Client: How does a small helical binder grip a patch of strands and loops where a few nonpolar groups lie among polar side chains and exposed backbone? My target is the Spore coat protein U/FanG domain-containing protein from Acinetobacter.

Target sequence: MRNFLVSSLILGSSLVALNTNAAGTDSTTFQVKITVNESCKFTNAQDVNFDAIDRSTGKQNTATGQLDITCTLGTPYKIALNGNGKMSNASNSGSTIAYNLFQDAQYSQAWDKSNTLANTGSGNSQALTVYAKLTGENNVEAGNYLDTVTATVTY

Starting minibinder, 66 residues: DLEERFYREARERYERAARGRPIDEQFLRRRVQAGLEVYEQGGEDQYRLFLRLFERNYARFLEANQ

Folding the sequences together gives this model.
């Protein structure tokens, strides 16, 4: 009777669980941080230069230019081209030669302010060919014809 | 064959993110070319990162590409 009751009260207390504390160990954390911003930058632009014409009518004349752009890896972007759609004679602005710009070598996808080129940055320079075609009458006043085209990247 | 793999992987993610909207094939083909450039310069690991970044950035692309 005496040993049985004392043993039951001691075992019932189960104080072993209250005494199981680990030895001291401490830890902390710190962060290593950087911010990488997305960006696109034009790095070069090559003009579109059509071959000189000498009053040849009915022939299509094509030329190419190039835009070099560097965008951060995986950054989606679009490029609009804003020009007048015609080159003007330096000596007579009323004398013009019409042209169109295209995104492709088949001259099937227009490239202008409404028809943008969509692409994705590779993290390195990307060379984008500007395809150009004369679309108007080329039996015009002699002289130098030009148009300034503004390329704008949005990302 | 690498180009075909990259096309399938890009298209799968584009279709998933587009949720039934039309696929711009010109954009998709350009993205494949960009992926080939990424792979050439940084290997498979950079390409896998490039592929993951597209899915993350698709909402901004849709807004920019109205």

Consultant: It has to cover the nonpolar groups while leaving the polar ones a partner or access to water. Every structure and outcome here reflects a computed view of the interface, with no laboratory measurement behind it.

On the binder's second helix, Q26, F27 and R30 gather around target Q103, Q109 and the strand from L117 to N119, while V38 meets target L73 and S122. On the third helix, L49, F50 and L53 surround target L73, and N57, R60 and F61 continue toward target E38 and P76.

Client: What does the binder mutation N57K do?

Consultant: The variant ranks about the same, so the starting design remains the running best. N57 hydrogen-bonds to the backbone of target G74 and rests against P76. Lysine keeps the P76 contact but trades that bond for a salt bridge with target E38, and the backbone bond from binder A64 to target K78 disappears. The gains and losses may cancel.

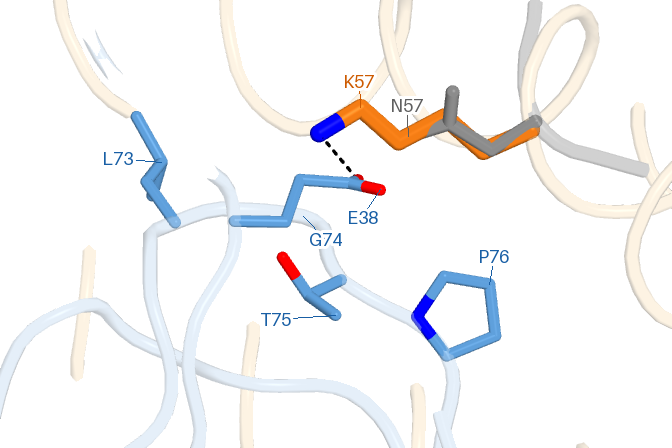
N57K beside target E38, G74 and P76, with the old side chain gray, the new one orange and target residues blue. Only one of the repeated predictions is pictured each time, with dashes for its possible hydrogen bonds; the discussion ignores those that don't recur across predictions.

Client: And Q41R, on the second helix?

Consultant: Predicted affinity is essentially unchanged, and Q41 stays. Both side chains lie against target N124, and arginine adds a hydrogen bond to the backbone of target S122. Binder F61 and N65 also gain contacts around target Y77 and K78, so extra contacts alone need not improve a design.

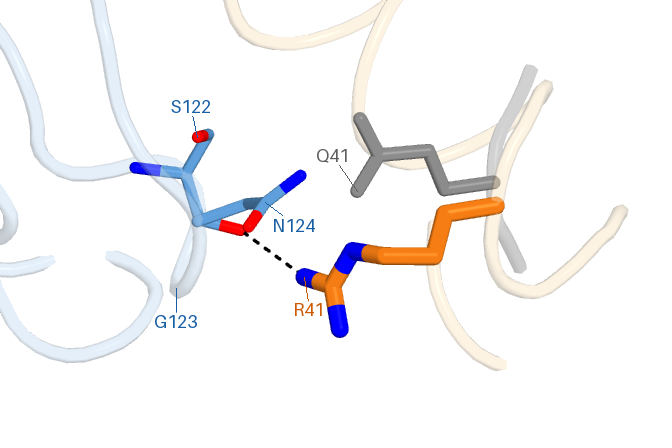
Q41R near target S122, G123 and N124.

Client: What about V38F together with F50M?

Consultant: That pair ranks far worse. Binder V38 and F50 both touch target L73, with F50 also covering G74 and T120, but the variant cannot be placed reliably on the target. Added bulk at 38 or loss of the ring at 50 could spoil the fit; the pair doesn't separate them.

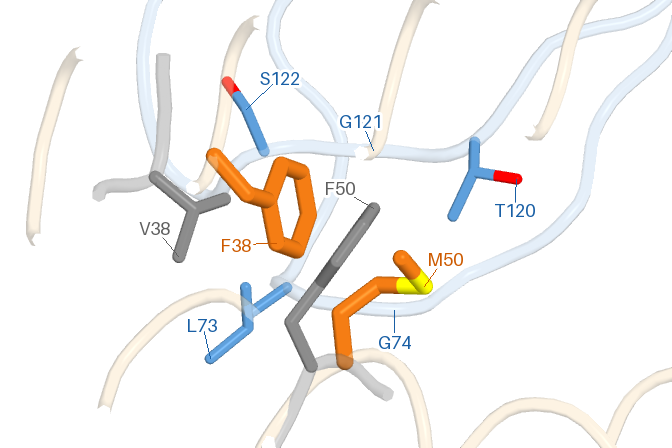
V38F and F50M with target L73, G74, T120 and S122.

Client: How does R30T fare?

Consultant: Predicted affinity falls steeply. Binder R30 lies along target L117 and N119 and hydrogen-bonds to Q103, whereas with threonine no dependable binding arrangement emerges. Arginine offers a long hydrocarbon stem ending in hydrogen-bond donors, and threonine is probably too short to do either job.

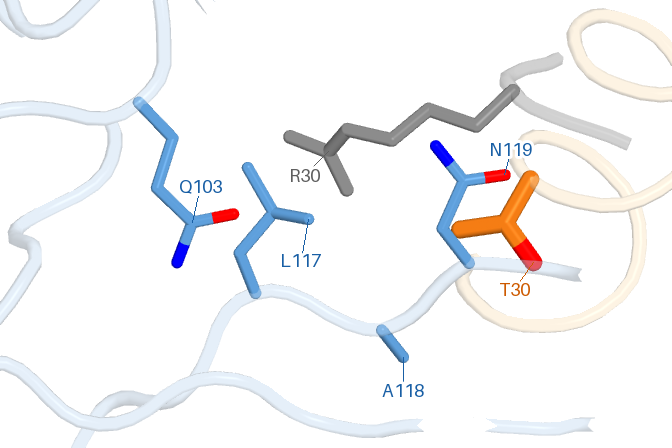
R30T with target Q103, L117 and N119.

Client: Suppose R30M is combined with N57R?

Consultant: This also ranks far worse, and the binder's placement becomes uncertain. The mutations remove the side chains that bond to target Q103 and the G74 backbone. Methionine has length but lacks arginine's donors, which may matter, although N57R could share the blame.

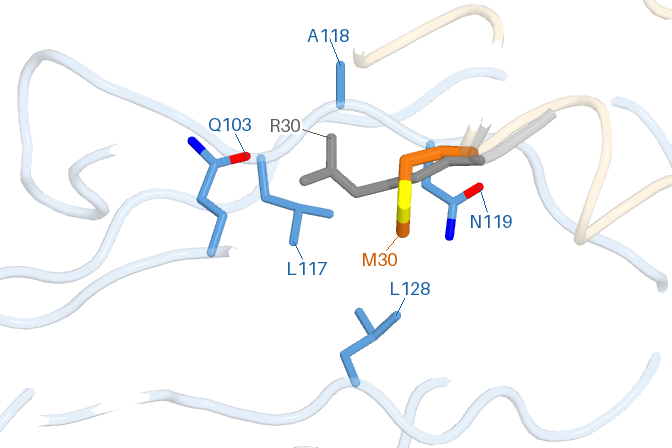
R30M beside target Q103, L117, N119 and L128.

Client: What happens with R30V and F61W?

Consultant: Predicted affinity drops sharply, with no trustworthy complex to inspect. Valine presumably cannot reach target Q103 as R30 does, and tryptophan puts a larger ring where F61 meets target P76 and A118. Since changing R30 alone can be so costly, this says little about tryptophan.

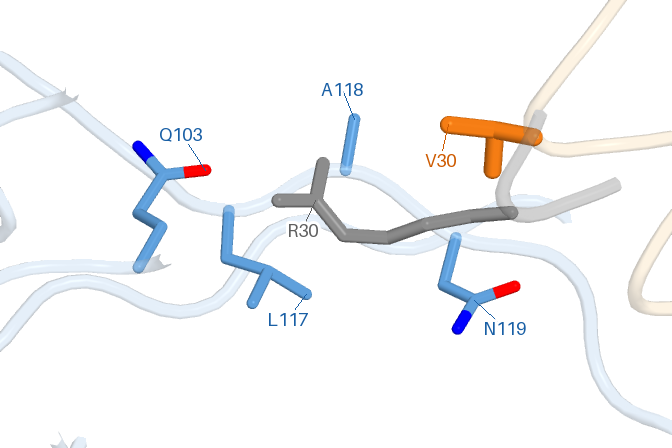
R30V with target Q103, L117, A118 and N119.

Client: And F61K by itself?

Consultant: It ranks worse. Lysine still touches target P76 but leaves A118, reaching instead to target Y155 and hydrogen-bonding to its backbone. Binder N57 gains a bond to target E38, while binder A64 loses its bond to target K78. The new polar contacts apparently don't replace a ring lying across proline and alanine.

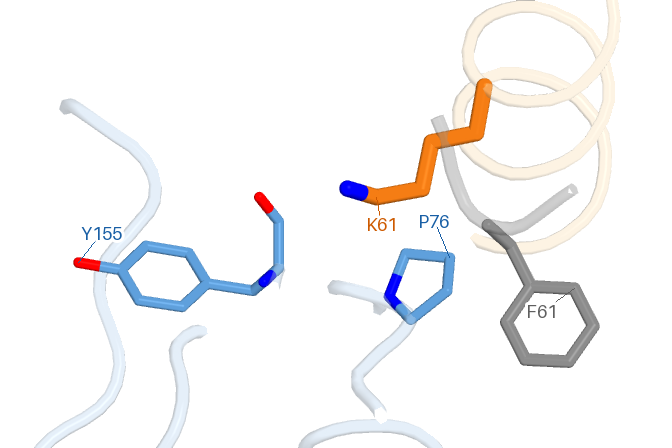
F61K near target P76 and Y155, with the old binder laid onto the new pose.

Client: What does F50Y give?

Consultant: Predicted affinity falls. Tyrosine meets the same target residues as phenylalanine, L73, G74 and T120, and binder N57 and F61 even gain contacts with target E38 and Y77, respectively. The contacts don't explain the loss; one possibility is the cost of taking a hydroxyl out of water.

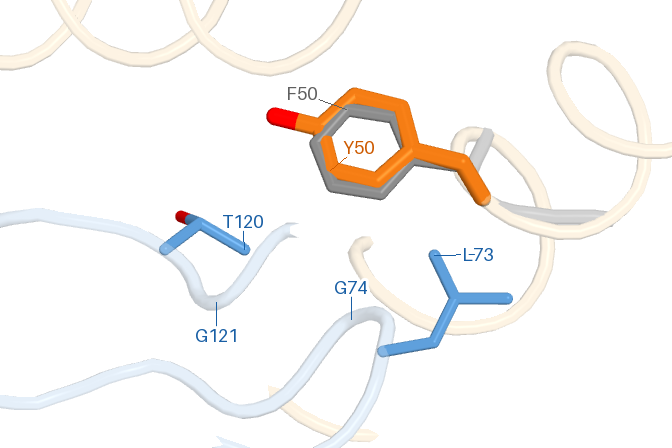
F50Y against target L73, G74 and T120.

Client: How about F27I with N65W?

Consultant: The ranking hardly moves, and neither mutation is kept. Isoleucine retains F27's contact with target A118 but loses N119. Binder N65 only grazes target K78, T116 and A118, and tryptophan only grazes A118. A smaller nonpolar residue seems acceptable at 27, unless the two changes offset each other.

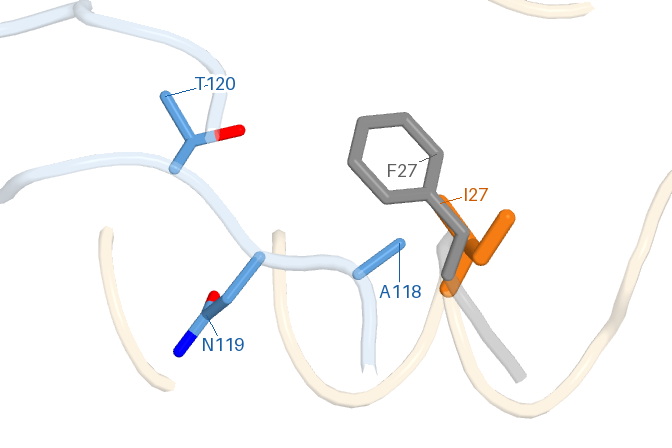
F27I beside target A118, N119 and T120.

Client: And R30V paired with Q41Y?

Consultant: This variant ranks far worse. The original residues contact target Q103, L117 and N119 from position 30 and target N124 from 41; where their replacements sit is unresolved. Q41Y isn't isolated, but every replacement of R30 so far ends this way, which points to losing the arginine.

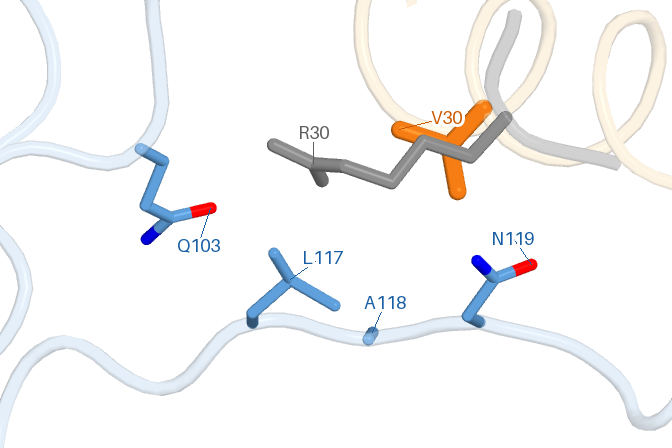
R30V shown with target Q103, L117 and N119.

Client: What comes of E37D and Y58L?

Consultant: Predicted affinity rises, and this becomes the running best. Binder E37 brushes target S122 and Q126, while D37 has no lasting contact, nor does either residue at 58. Elsewhere, binder N57 bonds to target E38 and binder F61 reaches target Y77. Those gains also accompany F50Y, so they are no sufficient explanation. The helices may settle differently, but neither mutation can take individual credit.

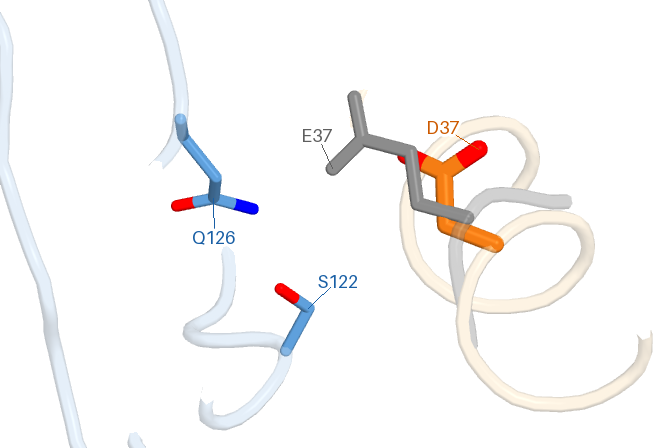
E37D near target S122 and Q126.

Client: With those two carried forward, what does Q46V do?

Consultant: It ranks better and joins the running best. At this third-helix position, glutamine and valine both only skim target L73, so the contacts show no clear cause. A small nonpolar side chain may suit the edge of the cluster around that leucine.

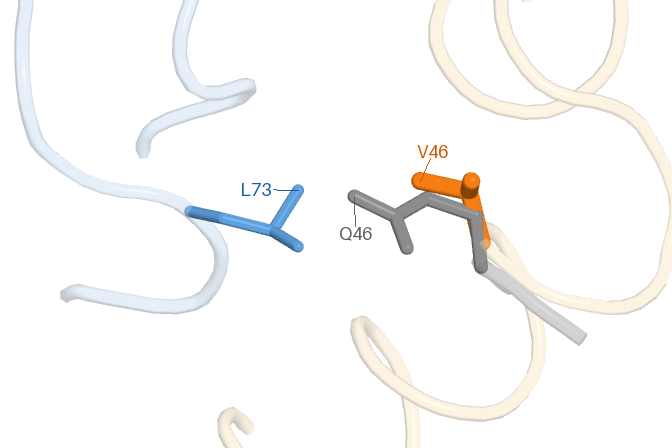
Q46V beside target L73.

Client: What about adding V32A and L53G?

Consultant: Predicted affinity goes down. Binder position 32 has no regular target contact either way, but glycine at 53 gives up the contact with target L73. Binder L49 also loses L73, and N57 loses its bond to the target's G74 backbone. Glycine removes nonpolar surface and tends to loosen helices, making it the likelier cause, though V32A may contribute.

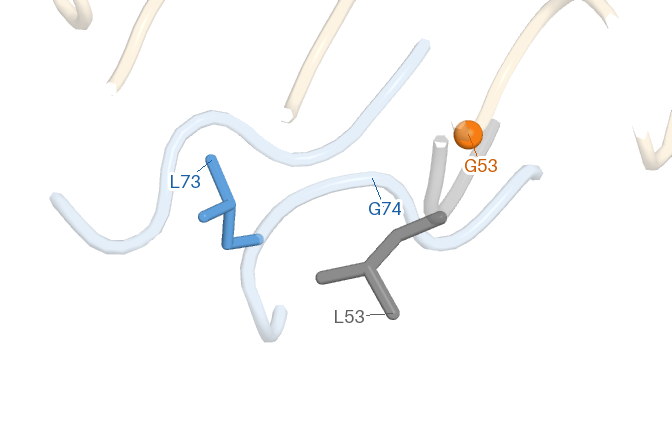
L53G with target L73 and G74.

Client: How does A34R compare with the running best?

Consultant: It ranks far worse. Binder A34, on the second helix, lightly touches target T120, S122 and Q126, and the arginine variant has no convincing docked position. A light contact needn't mean spare room: alanine probably fits a gap too tight for a long, charged side chain.

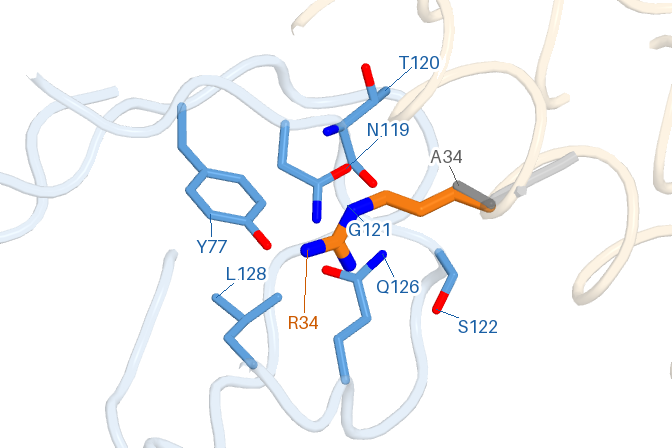
A34R laid onto the earlier design's pose, near target Y77, T120, S122 and Q126.

Client: What if D37E restores the original glutamate?

Consultant: Predicted affinity holds about level, so D37 stays. Glutamate regains its faint contacts with target S122 and Q126, while binder N57 loses its bond to the target's G74 backbone. Because this variant keeps L58, it suggests that Y58L supplies most of that pair's earlier gain, perhaps through packing within the binder.

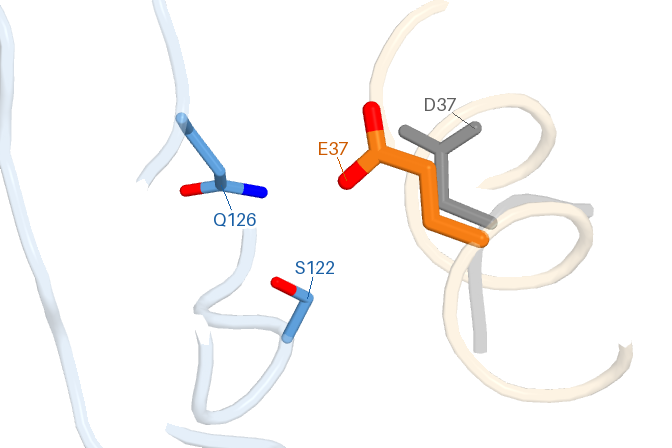
D37E near target S122 and Q126.

Client: And R60W, on the third helix?

Consultant: The result is a large fall in predicted affinity. Binder R60 forms a salt bridge with E38 in a target loop, whereas tryptophan finds no persistent partner. The charge pair appears important, and a large neutral ring is no substitute.

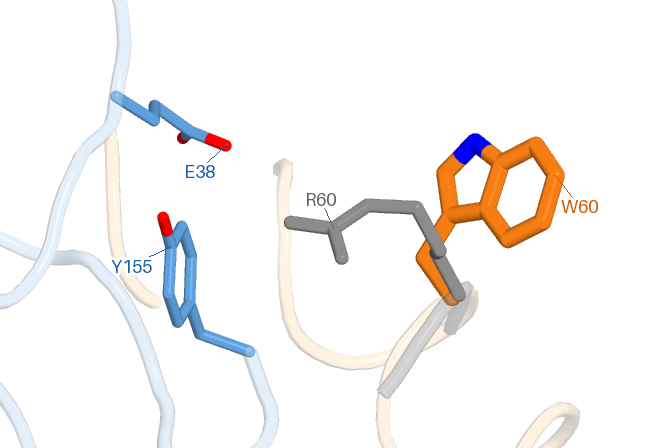
R60W with target E38 and Y155.

Client: What is the effect of F27Y?

Consultant: The variant ranks far worse. Tyrosine keeps the contacts with target A118 and N119 and adds a hydrogen bond to T120, and binder L53 gains target G74. However, binder R31, N57 and F61 lose contacts with target T120, E38 and Y77, respectively. Accommodating the hydroxyl may shift the binder, a demand that isoleucine would not make.

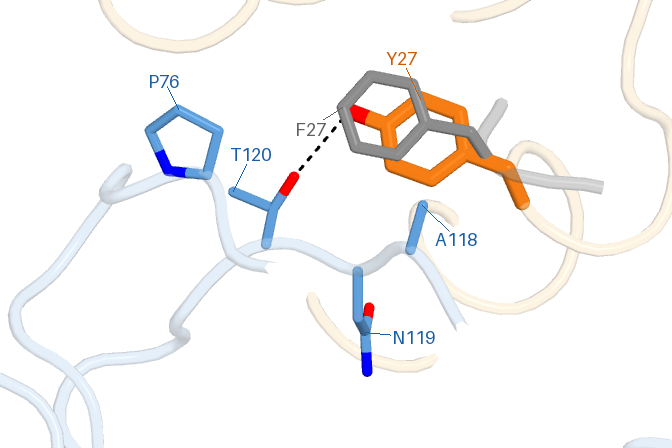
F27Y among target P76, A118, N119 and T120.

Client: How does F61R turn out?

Consultant: Predicted affinity falls a long way. In the running best, F61 spans target P76, Y77 and A118; with arginine, the complex is too uncertain to read. Together with F61K, this suggests that the patch prefers a nonpolar ring to a flexible, positively charged chain.

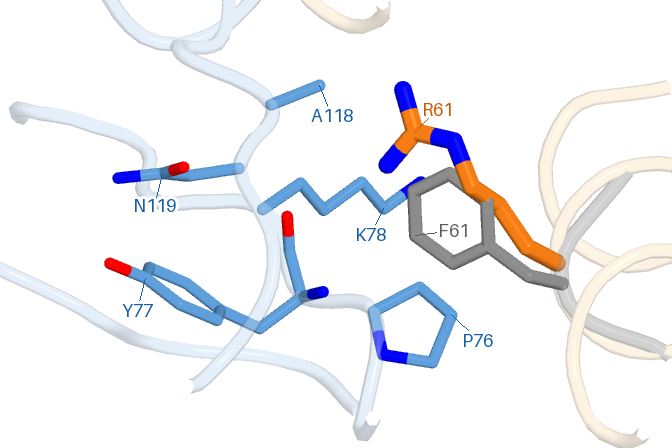
F61R laid onto the earlier design's pose, beside target P76, Y77, K78 and A118.

Client: What about R31A, on the second helix?

Consultant: It ranks better and is kept. Binder R31 leans on target T120, which alanine scarcely reaches, and binder F54 now settles against that threonine. Trimming the arginine may let the ring approach, and alanine also suits a helix.

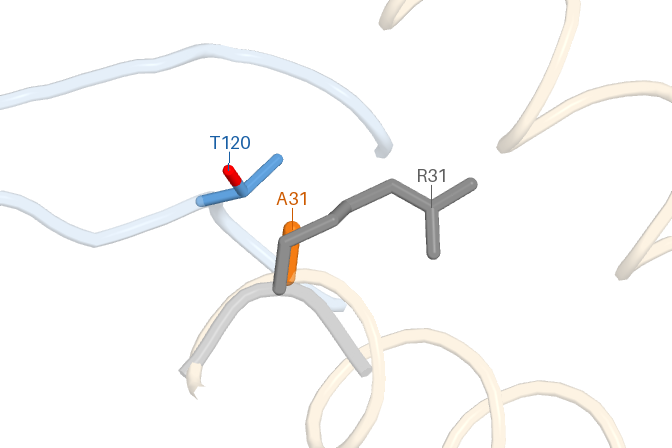
R31A beside target T120.

Client: Which design is best overall?

Consultant: The one carrying R31A, E37D, Q46V and Y58L. It ranks far better than the start, and its interface is predicted with confidence.

Its sequence: DLEERFYREARERYERAARGRPIDEQFLRRAVQAGLDVYEQGGEDVYRLFLRLFERNLARFLEANQ

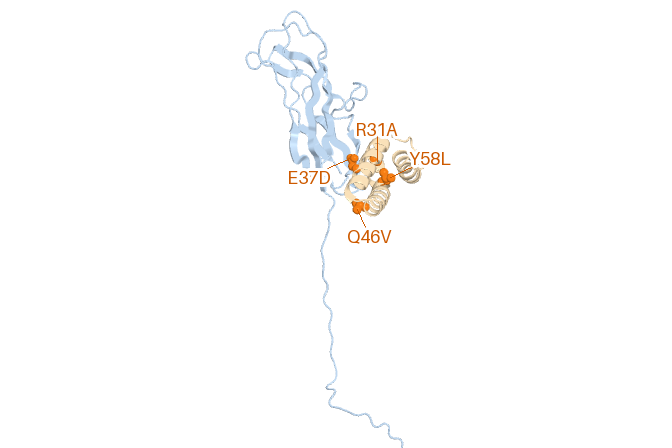
The final complex, with the target pale blue, the binder pale orange and side chains that differ from the start as orange spheres.

Client: So what does this target want from a binder?

Consultant: The predictions favor nonpolar cover for target L73 from binder V38, L49, F50 and L53, with F27 and F61 over target P76 and A118, and F50 and F54 against target T120. They also favor two binder arginines: R30, stretching along target L117 and N119 to Q103, and R60, pairing with target E38. Binder N57 bonds to target E38 and the G74 backbone, though lysine ranks similarly there in the starting design.

On the binder, they argue against replacing either arginine, adding a ring hydroxyl at 27 or 50, putting positive charge at 61 or a long charged chain at 34, and probably against glycine at 53. The gains in predicted affinity come from leaving the main contacts in place and using smaller side chains around them: alanine at 31, valine at 46 and, most likely, leucine at 58.